Engineer: What surface of the target does this minibinder cover?

Analyst: A patch of a Caenorhabditis PAZ domain-containing protein, made of loops beside a strand and a short helix, with both aromatic and charged side chains. Every structure and effect here is a prediction, with no binding measurements behind it.

Engineer: The target sequence is: MSLRDHLRLYHGNWMRKTDELNNLFYSRPPVTFTVYPEEEEVTGRPGILEEYIWNVRTKDPETGEMIRLTEYFRVKYGYKIKHNDEFPIFLDDNTSVLYPPEVLYVHDLGPHDHEFPNPFTIVV

The starting binder is: SEAMRDIHRAASRLAAGRTKANIYEAVNVIMRYGSDDLQLRALEIVDEGGTSQPDKVAELLLELLAEVAAEEEANQ

Predicted structure:
């Protein structure tokens, strides 16, 4: 289940309460995500950047250059972001590296996932 | 249809005022309902015009909204 699925299931209109959600995420332990389609793992406290995915840039880790987030996923992975009229995710206050919520999958729930009743609980 | 209502609202507001909010609404509507080609063209318009040419960006987005509406109508 992606972070986008979790946000929609447990928070509904999550883009209307970004400050509330960011405070919640900051108060919780870091989360490990699998980033599709390459299945890389990243760990950190998620935060929502209040700007549309279609209008943001992310840092390419190989070149250091800032590139449009949609273009980065298209060129690097051949992946078209499906919900680019939503807000992107950053980790550990690093707003220069952004992810669409639809590509962040909660890796196996760690010990702290039992303490997150909402956005990071996998529904079985 | 909800799509046609959203498209017409975005077009009407953008035609009435070339504000950042109305440009954003137009782009969001194109991203929500437009084909992949129309979505890419919207990004190119925003990239070329930036924030310094709102009238030019708005004119091109209005044309693009008309294309989105035409595609939506054809899919009925």
């Amino acid at each position: 289940m992606s972070l986008r699925d979790h946000l929609r299931l447990y928070h509904g209109n999550w883009m209307r309460k970004t400050d509330e959600l960011n405070n919640l995420f900051y108060s919780r332990p870091p989360v490990t995500f699998t980033v599709y389609p390459e299945e890389e793992e990243v760990t950190g406290r998620p935060g929502i950047l209040e700007e549309y995915i279609w209008n943001v840039r992310t840092k390419d880790p190989e070149t250091g250059e800032m590139i449009r987030l949609t273009e980065y996923f298209r060129v690097k992975y051949g992946y078209k972001i499906k919900h680019n009229d939503e807000f992107p995710i950053f980790l550990d206050d690093n707003t220069s590296v952004l992810y669409p919520p639809e590509v962040l999958y909660v890796h196996d729930l760690g010990p702290h996932d039992h303490e997150f009743p909402n956005p990071f609980t996998i529904v079985v | 249809s909800e799509a046609m209502r959203d498209i017409h609202r975005a077009a009407s507001r953008l035609a009435a005022g070339r504000t950042k909010a109305n440009i954003y609404e137009a782009v969001n509507v194109i991203m929500r309902y437009g084909s992949d080609d129309l979505q890419l063209r919207a990004l190119e318009i925003v990239d070329e015009g930036g924030t310094s040419q709102p009238d030019k960006v708005a004119e091109l987005l209005l044309e693009l909204l008309a294309e989105v509406a035409a595609e939506e109508e054809a899919n009925q």

Each round alters the template, the best binder so far. Would you expect Y24P to destabilise the complex?

Analyst: No, stability likely stays about the same. Tyr24, on binder helix 2, hydrogen-bonds to target Glu51 and Asn55 and rests against Tyr52 and Trp54. Proline only grazes Trp54, while binder Asn28 gains contact with target Asp85. The tyrosine's bonds seem dispensable, and the template stays.

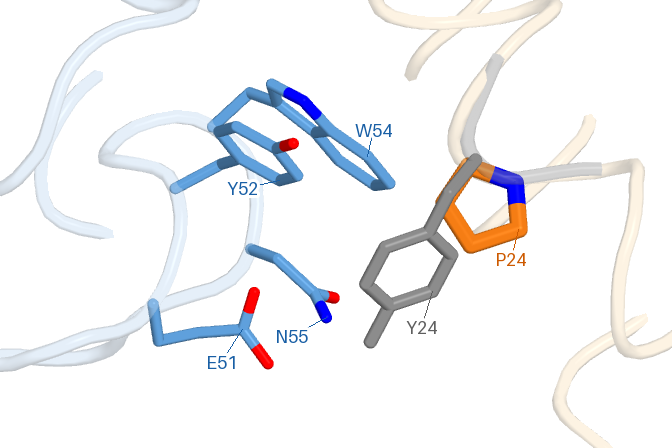
Y24P beside target Glu51, Tyr52, Trp54 and Asn55, with the old side chain gray, the new one orange and target residues blue. In every panel, a dashed line is a polar contact in that particular model; the discussion ignores those that don't recur across predictions.

Engineer: Explain what V27Y/N28M does to binding.

Analyst: It is predicted to impair it severely. On helix 2, Val27 sits against target Trp54, and Asn28 hydrogen-bonds to Tyr52 and Trp54. The variant cannot be placed reliably. Crowding or lost hydrogen bonds could be responsible.

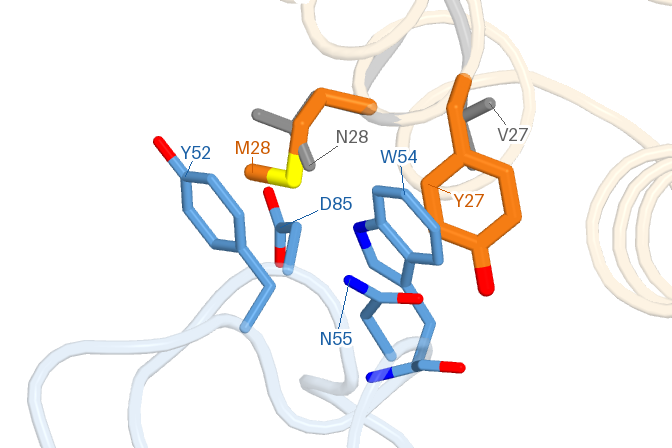
V27Y/N28M laid onto the earlier pose, near target Tyr52, Trp54, Asn55 and Asp85.

Engineer: Does R32Y reduce binding?

Analyst: Yes, sharply, in the prediction. Arg32, on helix 2, forms a salt bridge with target Asp85. Tyrosine has no positive charge to offer, which may be why no convincing complex emerges.

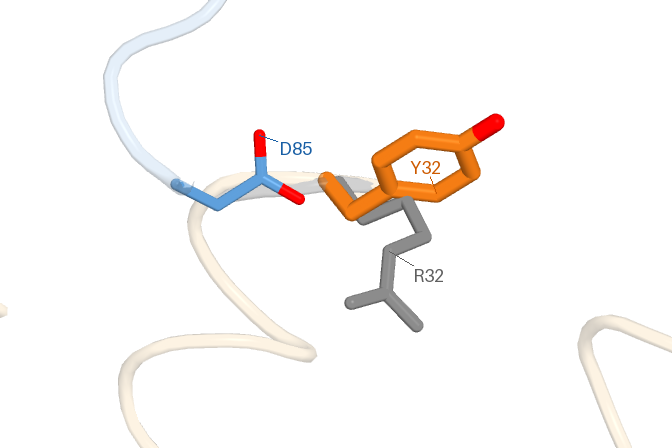
R32Y laid onto the earlier pose, near target Asp85.

Engineer: Would you expect N28I to destabilise the complex?

Analyst: Yes, it is likely destabilised. Isoleucine still touches target Tyr52 and Trp54 but cannot hydrogen-bond to them, and binder Tyr24 loses its bond to Asn55. This position appears to need a polar group despite its aromatic neighbours.

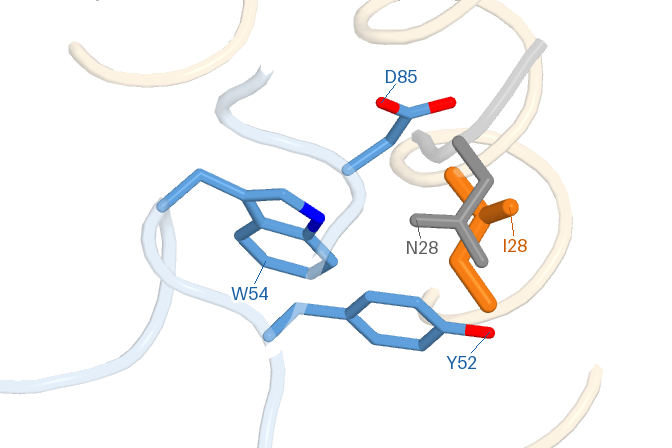
N28I with target Tyr52, Trp54 and Asp85.

Engineer: What does M31A/D47E do to binding?

Analyst: It is expected to weaken it greatly. Met31, on helix 2, lies against target Trp54 and Asn84, while Asp47, on helix 3, pairs with Arg68. The variant's placement is uncertain. Alanine removes bulk and glutamate pushes the charge outward, but their effects cannot be separated.

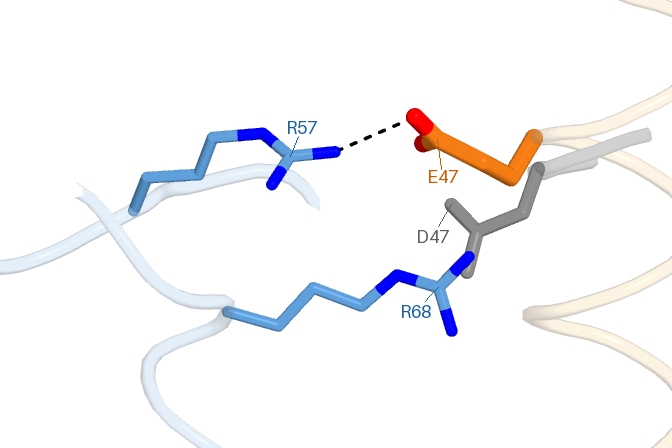
D47E with target Arg57 and Arg68.

Engineer: Does Y24K/Q39A reduce binding?

Analyst: Yes, the prediction is weaker binding, with no dependable pose. Lysine puts a charge beside the target's aromatic pair, and alanine removes the hydrogen bond from Gln39, on helix 3, to target Lys80. Either could contribute.

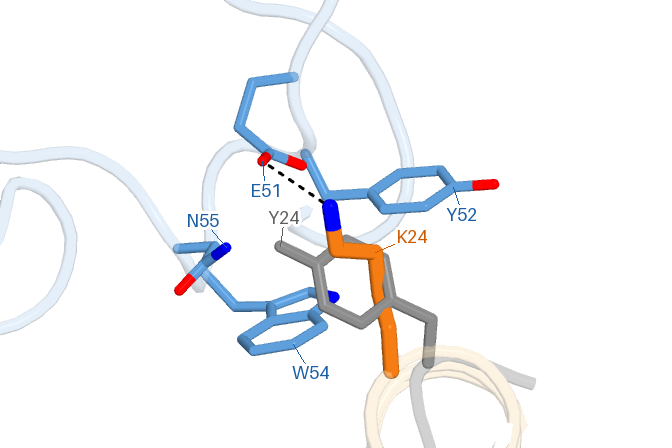
Y24K with target Glu51, Tyr52, Trp54 and Asn55.

Engineer: Would you expect Y24F/V46T to destabilise the complex?

Analyst: No, stability is likely little changed. Phe24 keeps the contacts with target Tyr52 and Trp54 without the hydrogen bonds, again suggesting those are optional. On helix 3, Val46 skims target Trp54, and threonine skims both it and Arg68. The starting design remains the template.

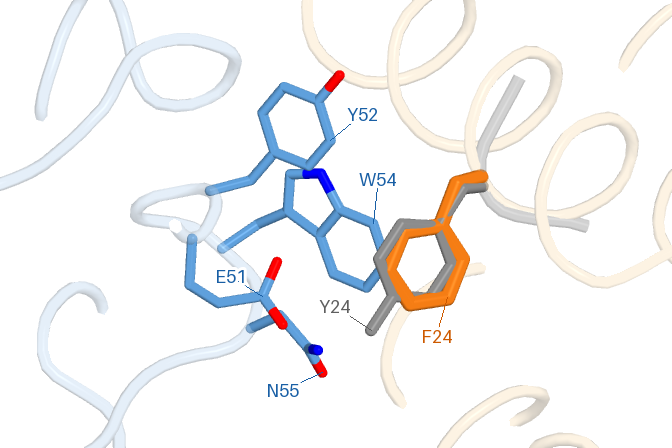
Y24F with target Glu51, Tyr52, Trp54 and Asn55.

Engineer: Explain what M31F/R32Q does to binding.

Analyst: It impairs predicted binding badly, leaving no trustworthy pose. A rigid ring replaces flexible methionine beside target Trp54 and Asn84, and glutamine cannot form the salt bridge to Asp85. The lost charge echoes R32Y, though the ring may also hurt.

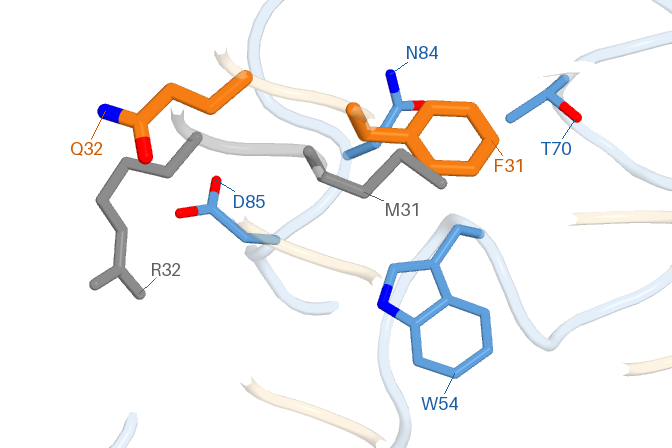
M31F/R32Q with target Trp54, Thr70, Asn84 and Asp85.

Engineer: Does V27A reduce binding?

Analyst: Yes, a large drop is predicted, and the binder finds no clear position. Alanine lacks the two methyl groups that valine presents toward target Trp54, so that small hydrophobic contact probably matters a lot.

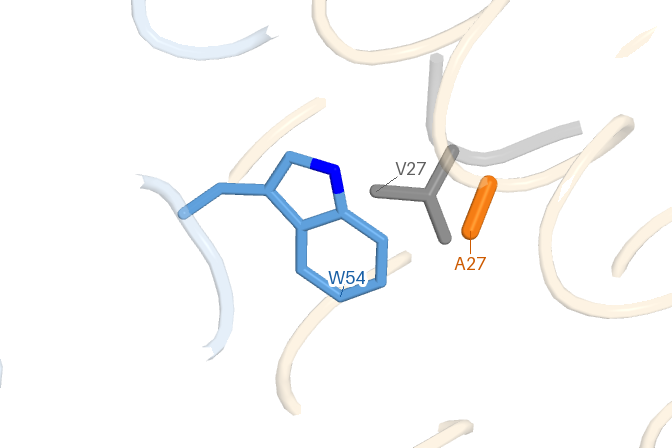
V27A with target Trp54.

Engineer: Would you expect D47Y to destabilise the complex?

Analyst: No, it is likely stabilised. The salt bridge to target Arg68 goes, but tyrosine lies against that arginine and hydrogen-bonds to Thr70 and the Trp54 backbone. Binder Leu43 gains contact with Thr70, while Met31 leaves Trp54. A ring with a polar tip plausibly anchors better than an exposed charge pair. This becomes the template.

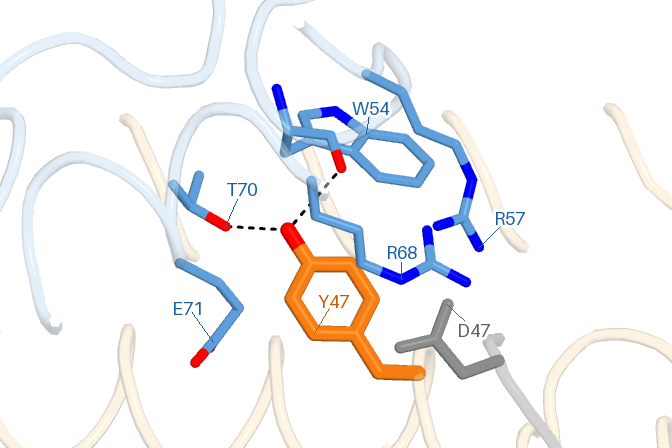
D47Y with target Trp54, Arg57, Arg68, Thr70 and Glu71.

Engineer: What does L43F do to binding?

Analyst: It is predicted to impair it heavily. Leu43, on helix 3, nestles against target Thr70. With phenylalanine no reliable arrangement appears, perhaps because the ring is too bulky there.

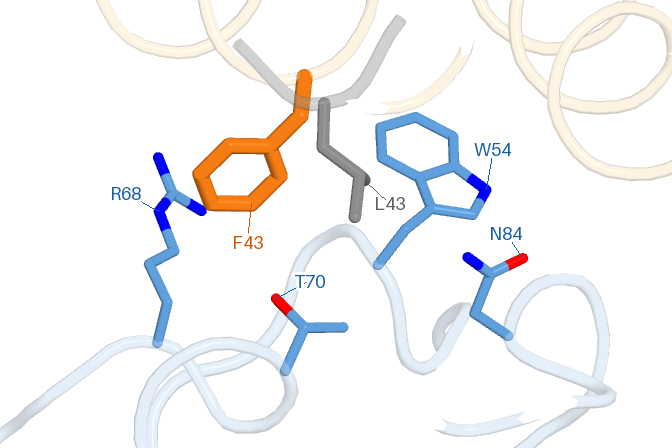
L43F with target Trp54, Arg68, Thr70 and Asn84.

Engineer: Does L40D reduce binding?

Analyst: No, it increases predicted binding. Leu40, on helix 3, only brushes target Lys80, whereas aspartate forms a salt bridge with Arg74. Binder Asp36 loses its own bridge to Lys80, yet an acid seems to suit this basic patch better than leucine. The template takes on Asp40.

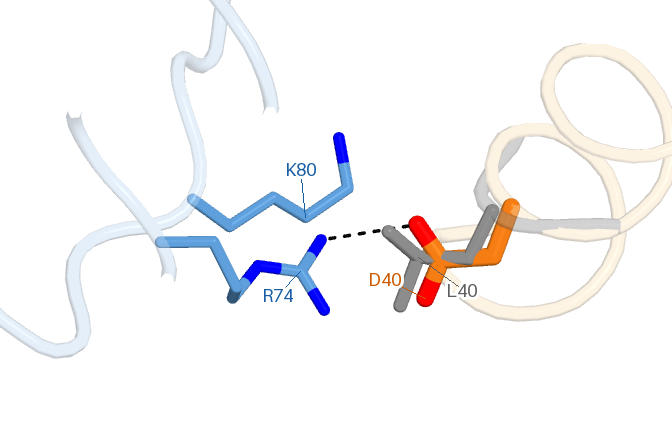
L40D with target Arg74 and Lys80.

Engineer: Would you expect D36H to destabilise the complex?

Analyst: Yes, it is likely much less stable. Histidine, on helix 3, touches target Lys80 as aspartate does, but binder Asp40 loses its bridge to Arg74 and Leu43 leaves Thr70. Removing the negative charge may unsettle this helix's fit.

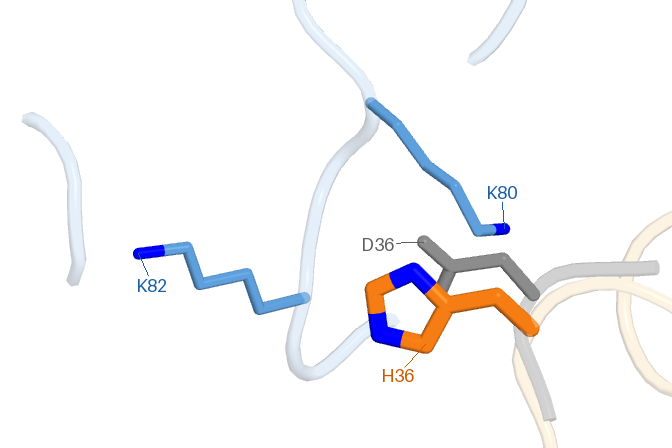
D36H with target Lys80 and Lys82.

Engineer: Explain what V27T/D40M does to binding.

Analyst: It weakens it in the model. Thr27 still meets target Trp54, but Met40 only grazes Arg74 and Lys80. Binder Asn28 also loses its hydrogen bond to Tyr52. The missing salt bridge is a plausible cause, though the more polar threonine may share the blame.

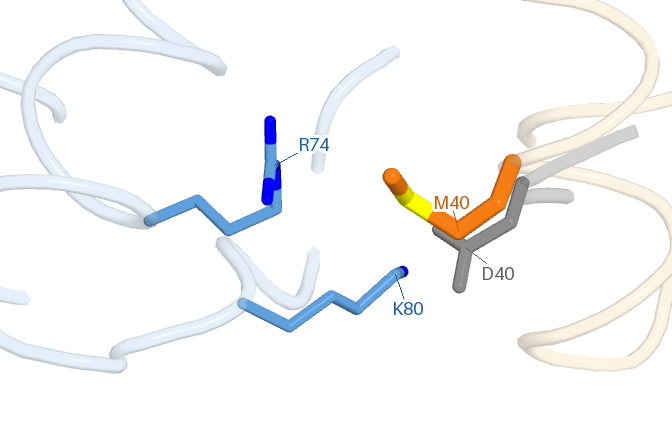
D40M with target Arg74 and Lys80.

Engineer: Does D36L reduce binding?

Analyst: Yes, the expected loss is large. Leucine still touches target Lys80, so the contacts don't explain it. As with histidine, the missing negative charge near a basic patch may matter.

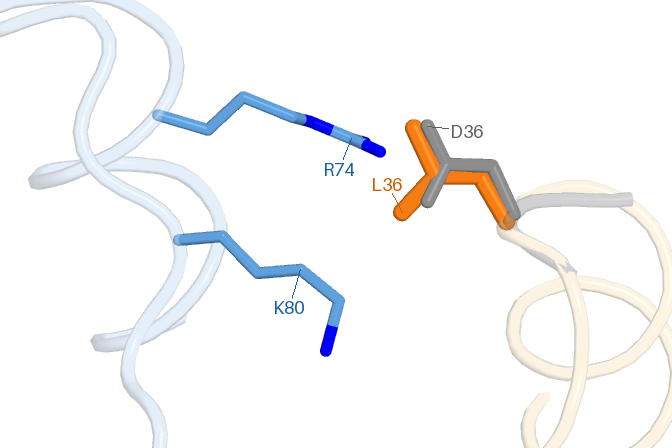
D36L with target Arg74 and Lys80, the old binder laid onto the new pose.

Engineer: Would you expect Y24F/D36Y to destabilise the complex?

Analyst: Yes, likely by a wide margin. Phe24 touches target Trp54 and Asn55, giving up Tyr52 and a hydrogen bond. Tyr36 stays against Lys80, and binder Leu43 loses Thr70. Phe24 is tolerated in an earlier pair, so suspicion falls on losing Asp36.

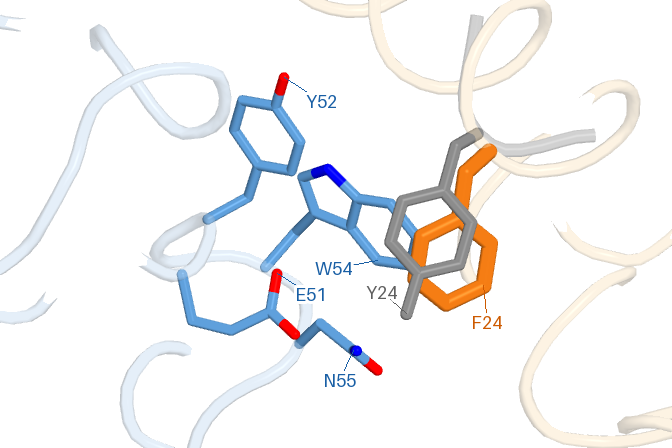
Y24F with target Glu51, Tyr52, Trp54 and Asn55.

Engineer: What does Y24I/A66P do to binding?

Analyst: It enhances predicted binding. Ile24 keeps the contacts with target Tyr52 and Trp54 and drops the hydrogen bond to Asn55. Position 66, on helix 4, has no lasting target contact either way. The contacts don't explain the gain, and neither replacement can be credited alone. Both enter the template.

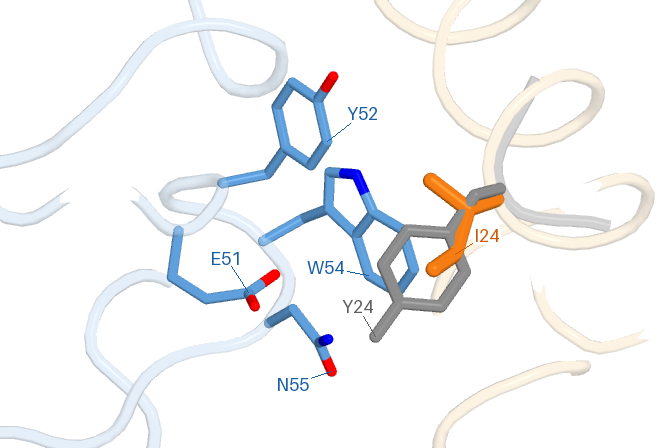
Y24I with target Glu51, Tyr52, Trp54 and Asn55.

Engineer: Does V46D reduce binding?

Analyst: Yes, it is predicted to. Val46 now rests against target Trp54, whereas aspartate merely brushes Arg68. Binder Met31 and Leu43 gain Trp54 contact, but Asp40 loses its salt bridge and Tyr47 its backbone hydrogen bond. A charge probably fits poorly beside the tryptophan, so valine stays.

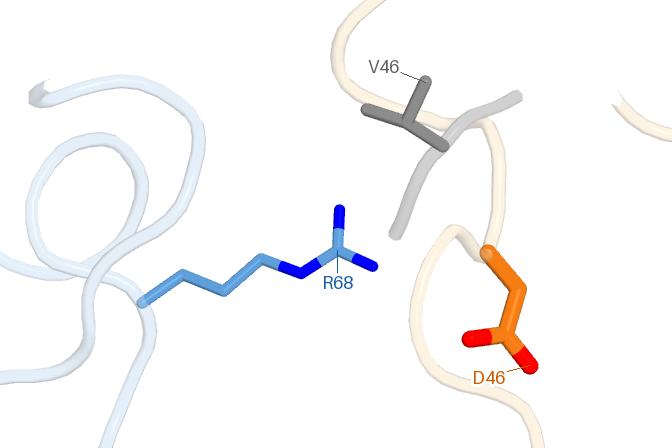
V46D with target Arg68, the old binder laid onto the new pose.

Engineer: Which design comes out best overall?

Analyst: The one carrying Y24I/L40D/D47Y/A66P, predicted to bind far better than the start, with a confidently modelled interface.

Its sequence is: SEAMRDIHRAASRLAAGRTKANIIEAVNVIMRYGSDDLQDRALEIVYEGGTSQPDKVAELLLELLPEVAAEEEANQ

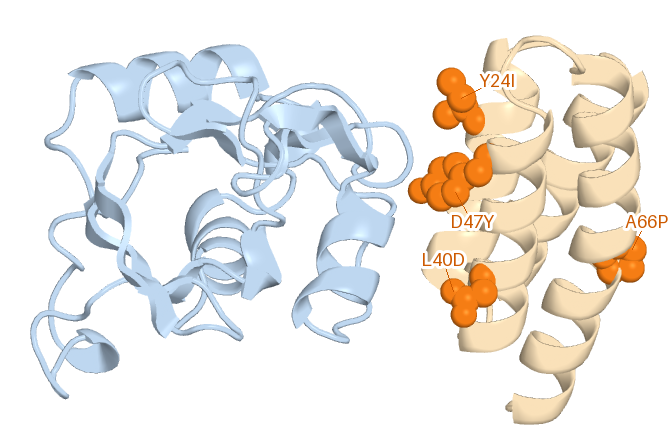
The final complex, with the target pale blue, the binder pale orange and side chains that differ from the start as orange spheres.

Engineer: So what does this target want from a binder?

Analyst: The predictions favor compact hydrophobic side chains around target Trp54, namely binder Val27 and Val46, with Ile24 at a more forgiving position. They favor Asn28 for hydrogen bonds to Tyr52 and Trp54, Leu43 against Thr70, and Tyr47 to reach Arg68, Thr70 and the Trp54 backbone.

Around these they favor complementary charges: binder Arg32 for target Asp85, Asp40 for Arg74, and Asp36 near Lys80. Binder Met31 and Gln39 also make contacts, but change only in pairs, so their importance is less certain.

They weigh against shrinking Val27, enlarging Leu43 to a ring, making position 28 hydrophobic, putting an acid at 46, or removing the charges at 32, 36 and 40.